The starting design is a nanobody modelled against a DUF6594 domain-containing protein from Hypocreales.

Target sequence: MDVENGTGREGFPRLARRMAETPDYETFVFRKFDRLSARNLLHLESKLAYLEWQLDKADEQAAASPDNETLRSLRVWEAFEENSKHAGRLEQTRMKIAEDIRETLKEYRKICCIVS

Starting nanobody: QVQLQESGGGLVQAGGSLRLSCAASGSYDGEPPLTWYRQAPGKQREWVATMYDNGLLSYASSVEGRFTLSRDNAKNTVYLQMNSLKPEDTAVYYCNLATRRTDYWGQGTQVTVSS

Computed backbone of the complex, before any changes:
């Protein structure tokens, strides 16, 4: 039994409704941006892992330091903050890495908010 | 695989200067930090100075103002200029290249500062 009573009689209004009721267009567009967002999240996670490794290395250097203020800066925030203000101190480098981590996490959260 | 070669150590009188070199050969990923450590007899190895991939330089406070890091990219060599040397700077100096996979160490170069 052939069904020919579709497109010719129904015309543009029915065709437009069928296109709107088929969310493939929006689902396809949404899935495309979801995949790009997922890739960006993976890149940011990889960068965070690298920054964490860098901070771990700087902390190891601090633990091997003969400088009492560098050792104190591993345990006490106020020492860390004050010592980080001076060029050439390891605390400045450790603070810079920590700031890079913070900035990267901020970008990560922006992508998470868009996707959710 | 990376090989590190330190050079420039020796005997010097207090107040004198030496320049240590750490030449790196081979290939490694990225621009890992290069660190100088030193170890005096009977003491633990201690951190001296680090050159990071972002151009930041860090020094132990006992050497800050007296020691200076620099790099010659054409020779893939990092230098530690040591001025105003003191007897307590006497140690074997090691360079270290820390990568995410493994650390590479040189064989060390002896620095002896006589009073």

None of these binders has been made or tested, so all structures and binding effects are predictions. Numbering runs sequentially along each chain, not by an antibody scheme.

The nanobody sits on a largely helical surface. Its CDR1 and CDR3 loops meet around target Trp53, CDR2 reaches from target Tyr50 to Thr93, and framework Trp47 lies against target Gln61, Ala64, Ser65 and Leu90.

What does Thr50Gln do in CDR2, where the threonine packs against and hydrogen-bonds to target Gln61? The variant ranks about level with the start and is set aside. The glutamine only grazes that residue and the binder shifts, so new contacts elsewhere may offset those lost.

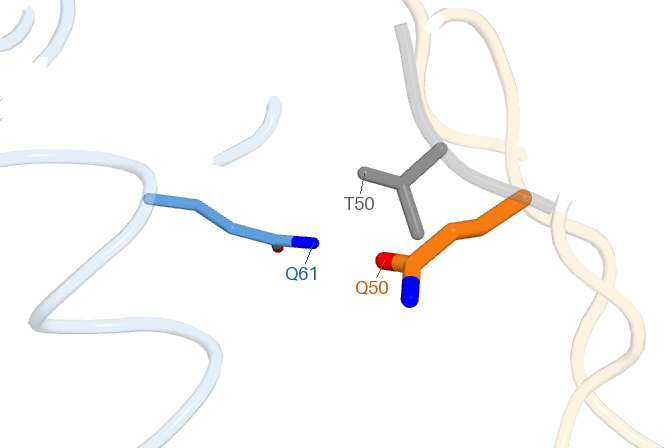
Thr50Gln beside target Gln61, with the old side chain gray, the new one orange and the target blue. Here and below, any dashes link polar atoms that lie close in one sampled model; a bond that most other predictions lack is treated as absent in the text.

Binder Ser58 rests on target Leu90 and hydrogen-bonds to Thr93, so how does Ser58Trp fare? It brings a large predicted loss. No reliable pose emerges, perhaps because the rigid indole cannot fit here.

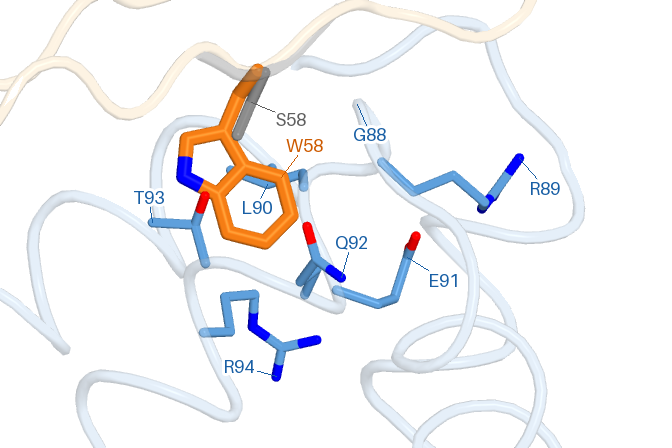
Ser58Trp laid onto the earlier pose, with target Gly88 through Arg94.

Does Pro32Ser matter, at a CDR1 position with no lasting target contact? It ranks better and becomes the best design so far. Serine makes no lasting contact either, so the contacts do not explain the gain.

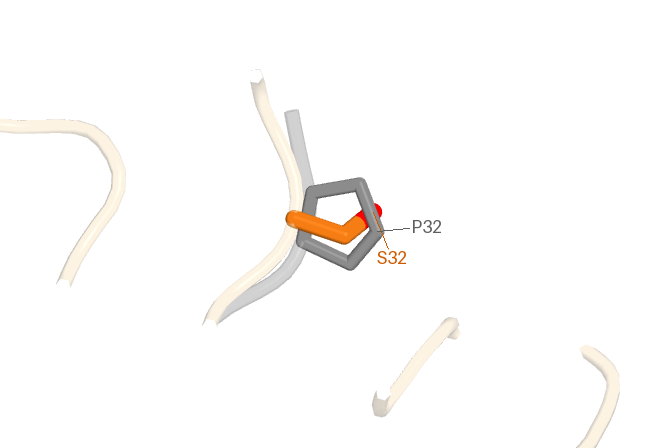
Pro32Ser, with no target residue near enough to draw.

What about Pro33Gln next door, where the proline only brushes target Trp53? This is a predicted gain, and it is kept. Glutamine packs against Trp53 and hydrogen-bonds to target Gln61, while binder Thr35 loses its bond there. A long side chain with an amide tip probably suits a site that is part aromatic, part polar.

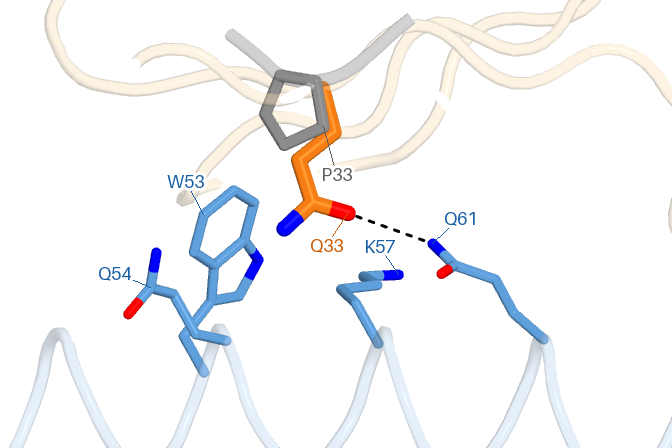
Pro33Gln with target Trp53, Gln54, Lys57 and Gln61.

In CDR2, Leu56 hardly reaches target Lys96; what comes of Leu56Met? The ranking scarcely moves, and leucine stays. Methionine lies against target Thr93 and Lys96, but binder Arg100 leaves target Tyr50, possibly an even trade.

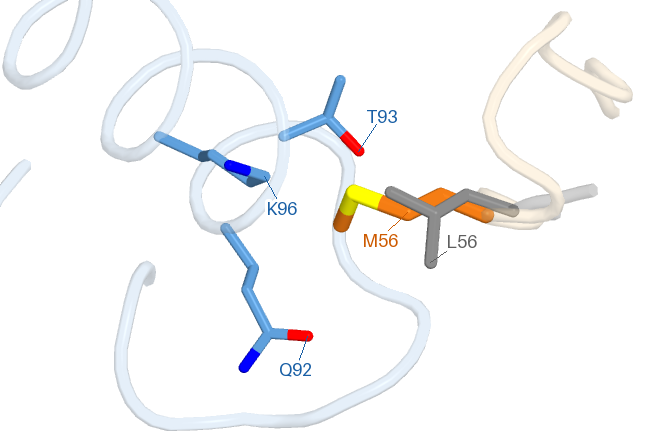
Leu56Met with target Gln92, Thr93 and Lys96.

How does Gln33Asp compare, given the glutamine's contacts with target Trp53 and Gln61? It is a poorer predicted binder and is dropped. Aspartate still meets Trp53 but bonds to target Gln54 instead, suggesting it is too short to reach Gln61.

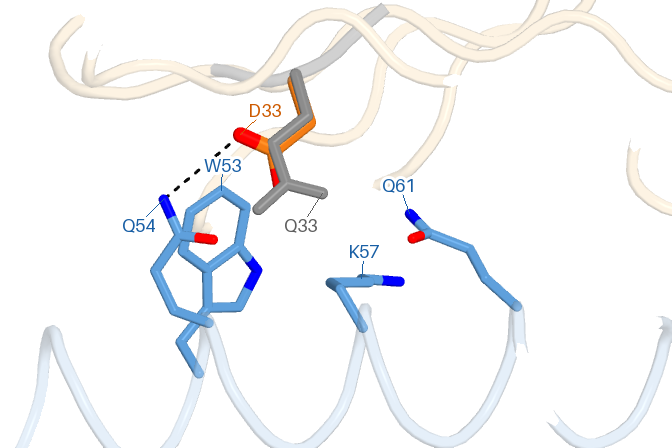
Gln33Asp with target Trp53, Gln54, Lys57 and Gln61.

What if Gln33Pro replaces that same glutamine, while Thr99Asp changes a CDR3 residue with a backbone hydrogen bond to target Trp53? The pair ranks far worse. Proline touches Trp53 but cannot bond to target Gln61, and the aspartate keeps only faint contact with Trp53. Either lost bond could contribute.

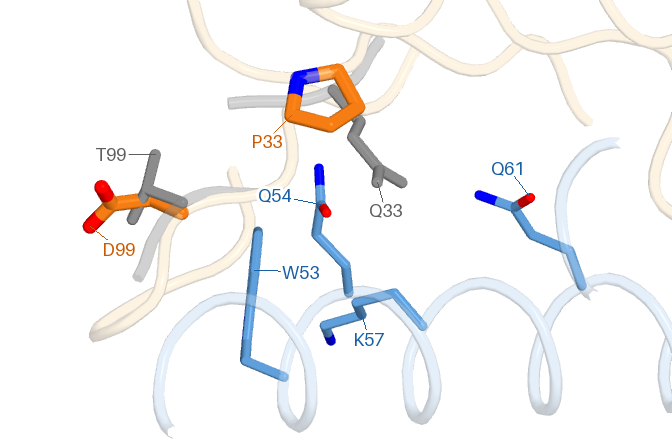
Gln33Pro and Thr99Asp with target Trp53, Gln54, Lys57 and Gln61.

How do Tyr52Phe and Ser58Thr fare together? The tyrosine bonds to target Gln61 and leans on Thr93, while the serine contacts target Leu90 and Thr93. The result is a better predicted binder, and both are carried forward. Phenylalanine nestles among target Ala58, Leu90 and Thr93, whereas threonine only skims the surface. A nonpolar ring plausibly suits that patch, though this round does not separate the substitutions.

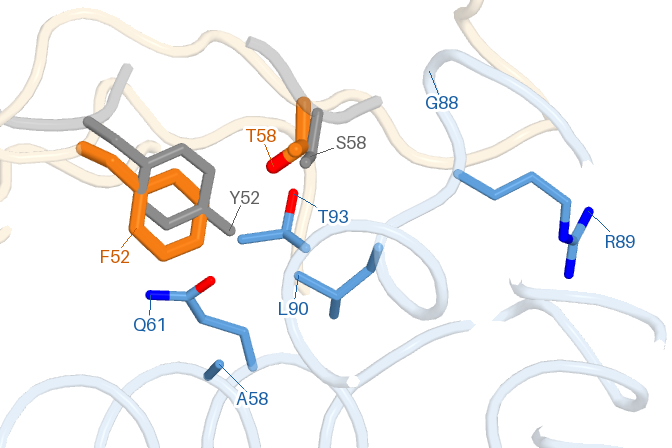
Tyr52Phe and Ser58Thr with target Ala58, Gln61, Leu90 and Thr93.

With binder Ser32 now grazing target Trp53, what does Ser32Phe do? It is expected to help, and it joins the best design so far. The ring itself hardly meets Trp53, but binder Gln33 trades its packing there for a bond to the backbone of target Gln54, and binder Tyr59 regains a backbone bond with target Gly88. The benefit may come indirectly, through loop shape.

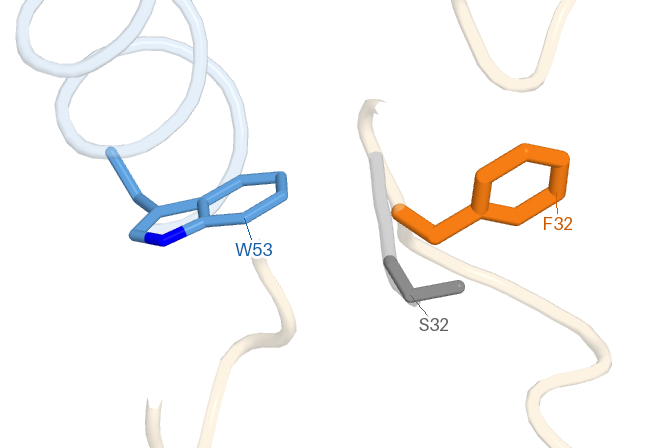
Ser32Phe beside target Trp53.

What follows from Gly30Ser with Thr58Ser, when the glycine has no stable contact and the threonine lies against target Arg89 and Leu90? The design ranks better, and both are adopted. Binder Ser30 stays clear of the target, Ser58 recovers its hydrogen bond to target Thr93, and binder Asp53 bonds to target Gln54. These bonds may help, but neither substitution can be credited alone.

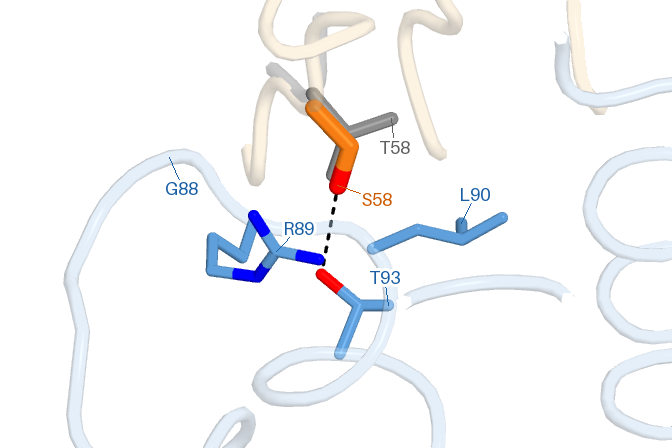
Thr58Ser with target Gly88, Arg89, Leu90 and Thr93.

Does Ser58Ala, which removes the hydroxyl bonded to target Thr93, change anything? Predicted binding is much the same, and serine is retained. Alanine still rests on target Leu90, suggesting that the hydrogen bond is worth little by itself.

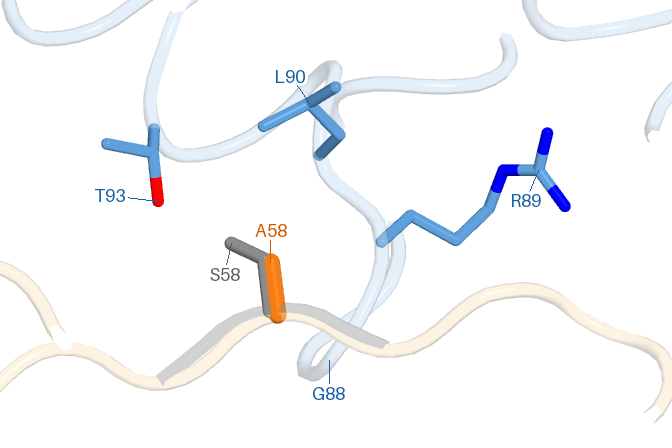
Ser58Ala with target Gly88, Arg89, Leu90 and Thr93.

And Ser58Phe, at the same contact with target Leu90 and Thr93? This one is expected to hurt. The ring spreads over target Gly88, Arg89, Leu90 and Thr93, but binder Asp53, Leu56 and Tyr59 each lose a contact. As with tryptophan, rigid bulk may displace CDR2.

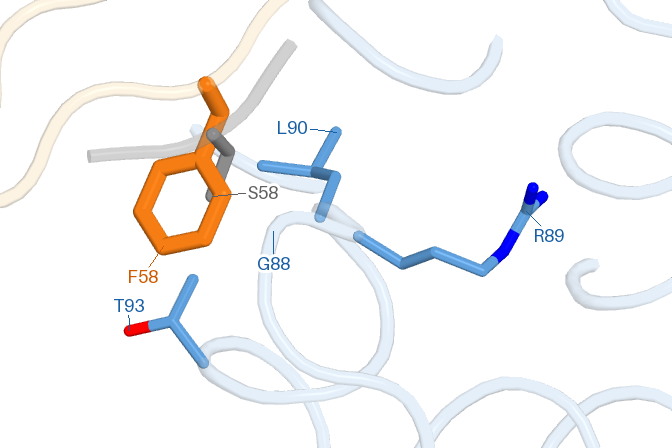
Ser58Phe with target Gly88, Arg89, Leu90 and Thr93.

What is the effect of Gln33Asn with Ala98Phe? The glutamine links target Gln61 to the backbone of Gln54, and the CDR3 alanine sits against target Lys57. The predicted loss is large. Asparagine bonds only to Gln54, phenylalanine covers target Trp53 and Lys57, and binder Asp103 loses its salt bridge to that lysine. Shorter reach, crowding or both could be responsible.

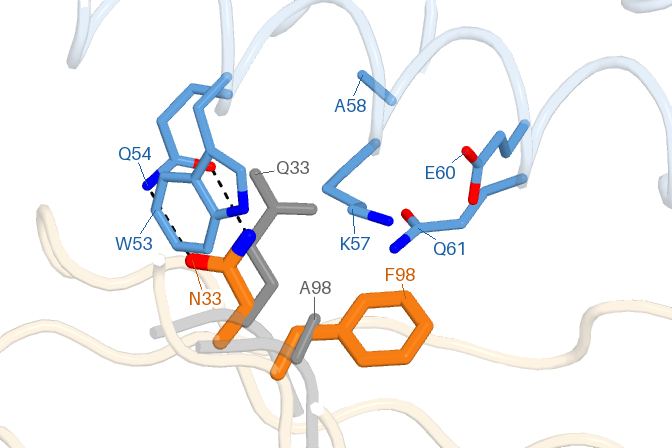
Gln33Asn and Ala98Phe with target Trp53, Gln54, Lys57 and Gln61.

How does Thr50His do in place of the threonine bonded to target Gln61? It makes a far poorer predicted binder. Histidine touches Gln61 without a hydrogen bond, and binder Thr35 loses its own. Glutamine here gives up those bonds too without a penalty, so the stiff ring may be the difficulty.

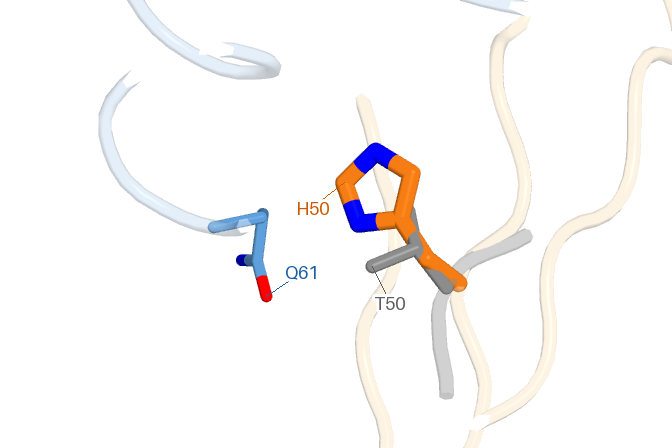
Thr50His beside target Gln61.

What happens with Ser58Arg, where the serine meets target Leu90 and Thr93? There is no clear predicted gain or loss, so serine remains. Arginine runs along target Gly88 to Leu90 and bonds to target Gln92, Thr93 and the Arg89 backbone, while binder Asp53, Tyr59 and Ser61 lose hydrogen bonds. Its flexible, polar side chain may repay what it disrupts, as the rings apparently cannot.

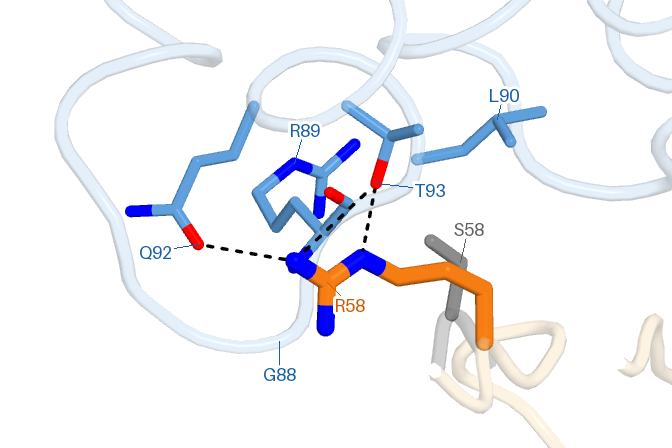
Ser58Arg with target Gly88, Arg89, Leu90, Gln92 and Thr93.

Where do Gln33Ile and Asp53Thr lead? The glutamine bonds to target Gln54 and Gln61, and the aspartate to target Tyr50 and Gln54. Together the substitutions rank worse. Threonine preserves the aspartate's bonds, while isoleucine offers only packing against target Trp53, Gln54 and Lys57. The missing amide is a plausible cause, though it is not isolated.

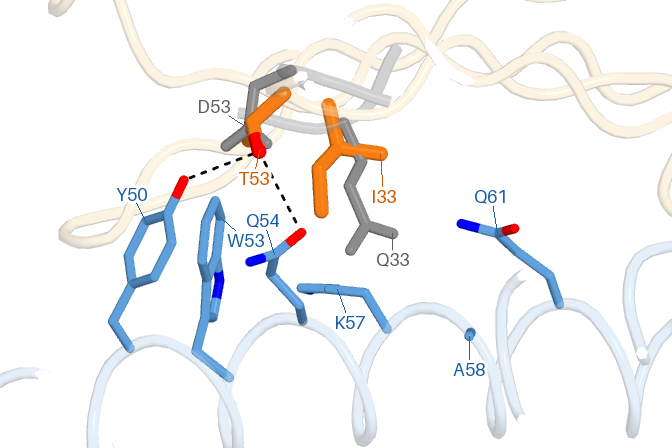
Gln33Ile and Asp53Thr with target Tyr50, Trp53, Gln54, Lys57 and Gln61.

What of Tyr59Asn with Ala98Glu, given the tyrosine's backbone bond to target Gly88 and the alanine's contact with target Lys57? They are expected to hurt badly. The backbone bond survives, and glutamate meets target Trp53 and forms a salt bridge with Lys57, yet binder Gln33 and Thr35 lose their hydrogen bonds. A larger residue at binder position 98 may disturb CDR1, although losing the tyrosine could also matter.

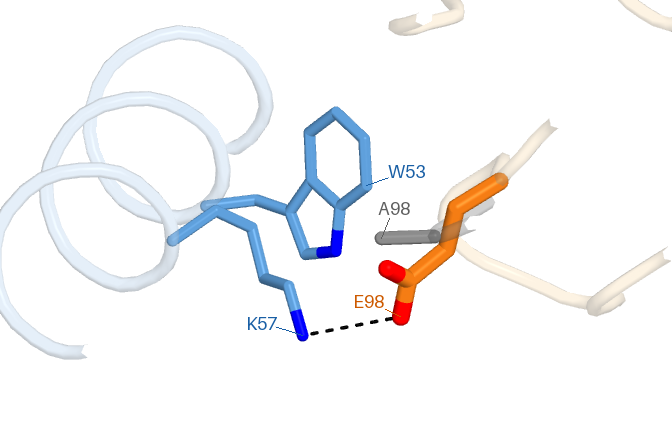
Ala98Glu with target Trp53 and Lys57.

Binder Glu31 lies against target Tyr50, so what does Glu31Ile bring? The outcome is a predicted loss. Isoleucine settles on target Trp53 instead, and binder Gln33 loses its bond to the target Gln54 backbone, hinting that the loop is drawn out of place.

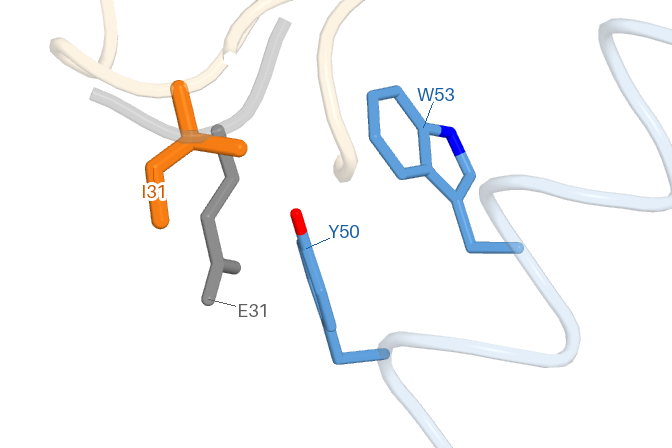
Glu31Ile with target Tyr50 and Trp53.

How does the binder take Phe52Glu with Leu57Ile? The phenylalanine sits among target Ala58, Leu90 and Thr93, and the leucine just brushes target Gly88. This variant ranks far worse. Isoleucine behaves much like leucine, but glutamate keeps only the Thr93 contact, and hydrogen bonds elsewhere disappear. Charge on a largely nonpolar patch is the likelier cause, though the substitutions come together.

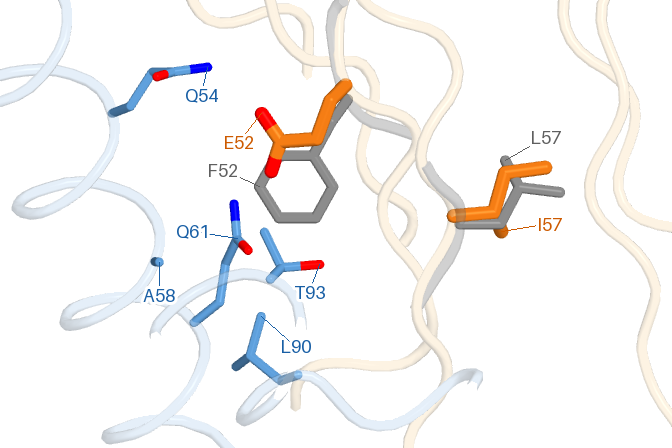
Phe52Glu and Leu57Ile with target Gln54, Ala58, Gln61, Leu90 and Thr93.

The best design overall comes from the Gly30Ser and Thr58Ser round. It differs from the start by Gly30Ser, Pro32Phe, Pro33Gln and Tyr52Phe, and it is a far better predicted binder, with a confidently modelled interface.

Final nanobody: QVQLQESGGGLVQAGGSLRLSCAASGSYDSEFQLTWYRQAPGKQREWVATMFDNGLLSYASSVEGRFTLSRDNAKNTVYLQMNSLKPEDTAVYYCNLATRRTDYWGQGTQVTVSS

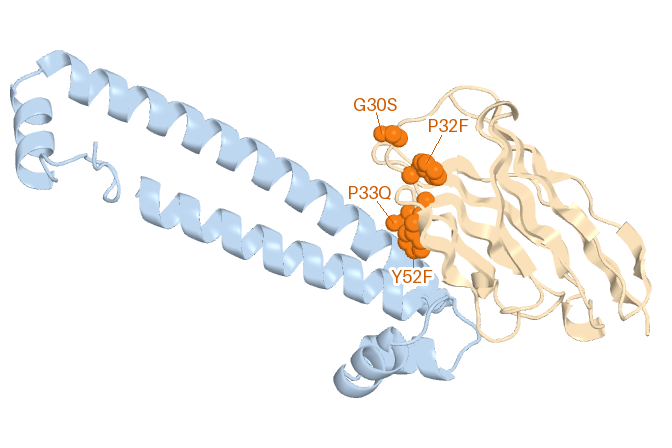
The final complex, with the target pale blue, the binder pale orange and side chains that differ from the start as orange spheres.

The predictions favor a binder that meets target Gln54 and Gln61 with well-placed polar groups: glutamine at 33 to span them, supported by Thr35, Thr50 and Asp53. Beside these, they favor a nonpolar ring at binder position 52, against target Ala58, Leu90 and Thr93. In CDR1, Glu31 is preferred to isoleucine, and phenylalanine does best of the residues tried at 32 despite little direct contact. Binder Trp47, Arg100 and the Asp103 salt bridge to target Lys57 also carry the modelled interface, though no round varies them.

Binder position 58 accepts serine, alanine or flexible arginine, but large aromatic rings there are disfavored, as is histidine at 50. On the evidence of paired substitutions, it also seems best to keep Ala98 small and position 52 uncharged. Added contacts tend to bring no predicted gain when they cost the hydrogen bonds already made by the final design.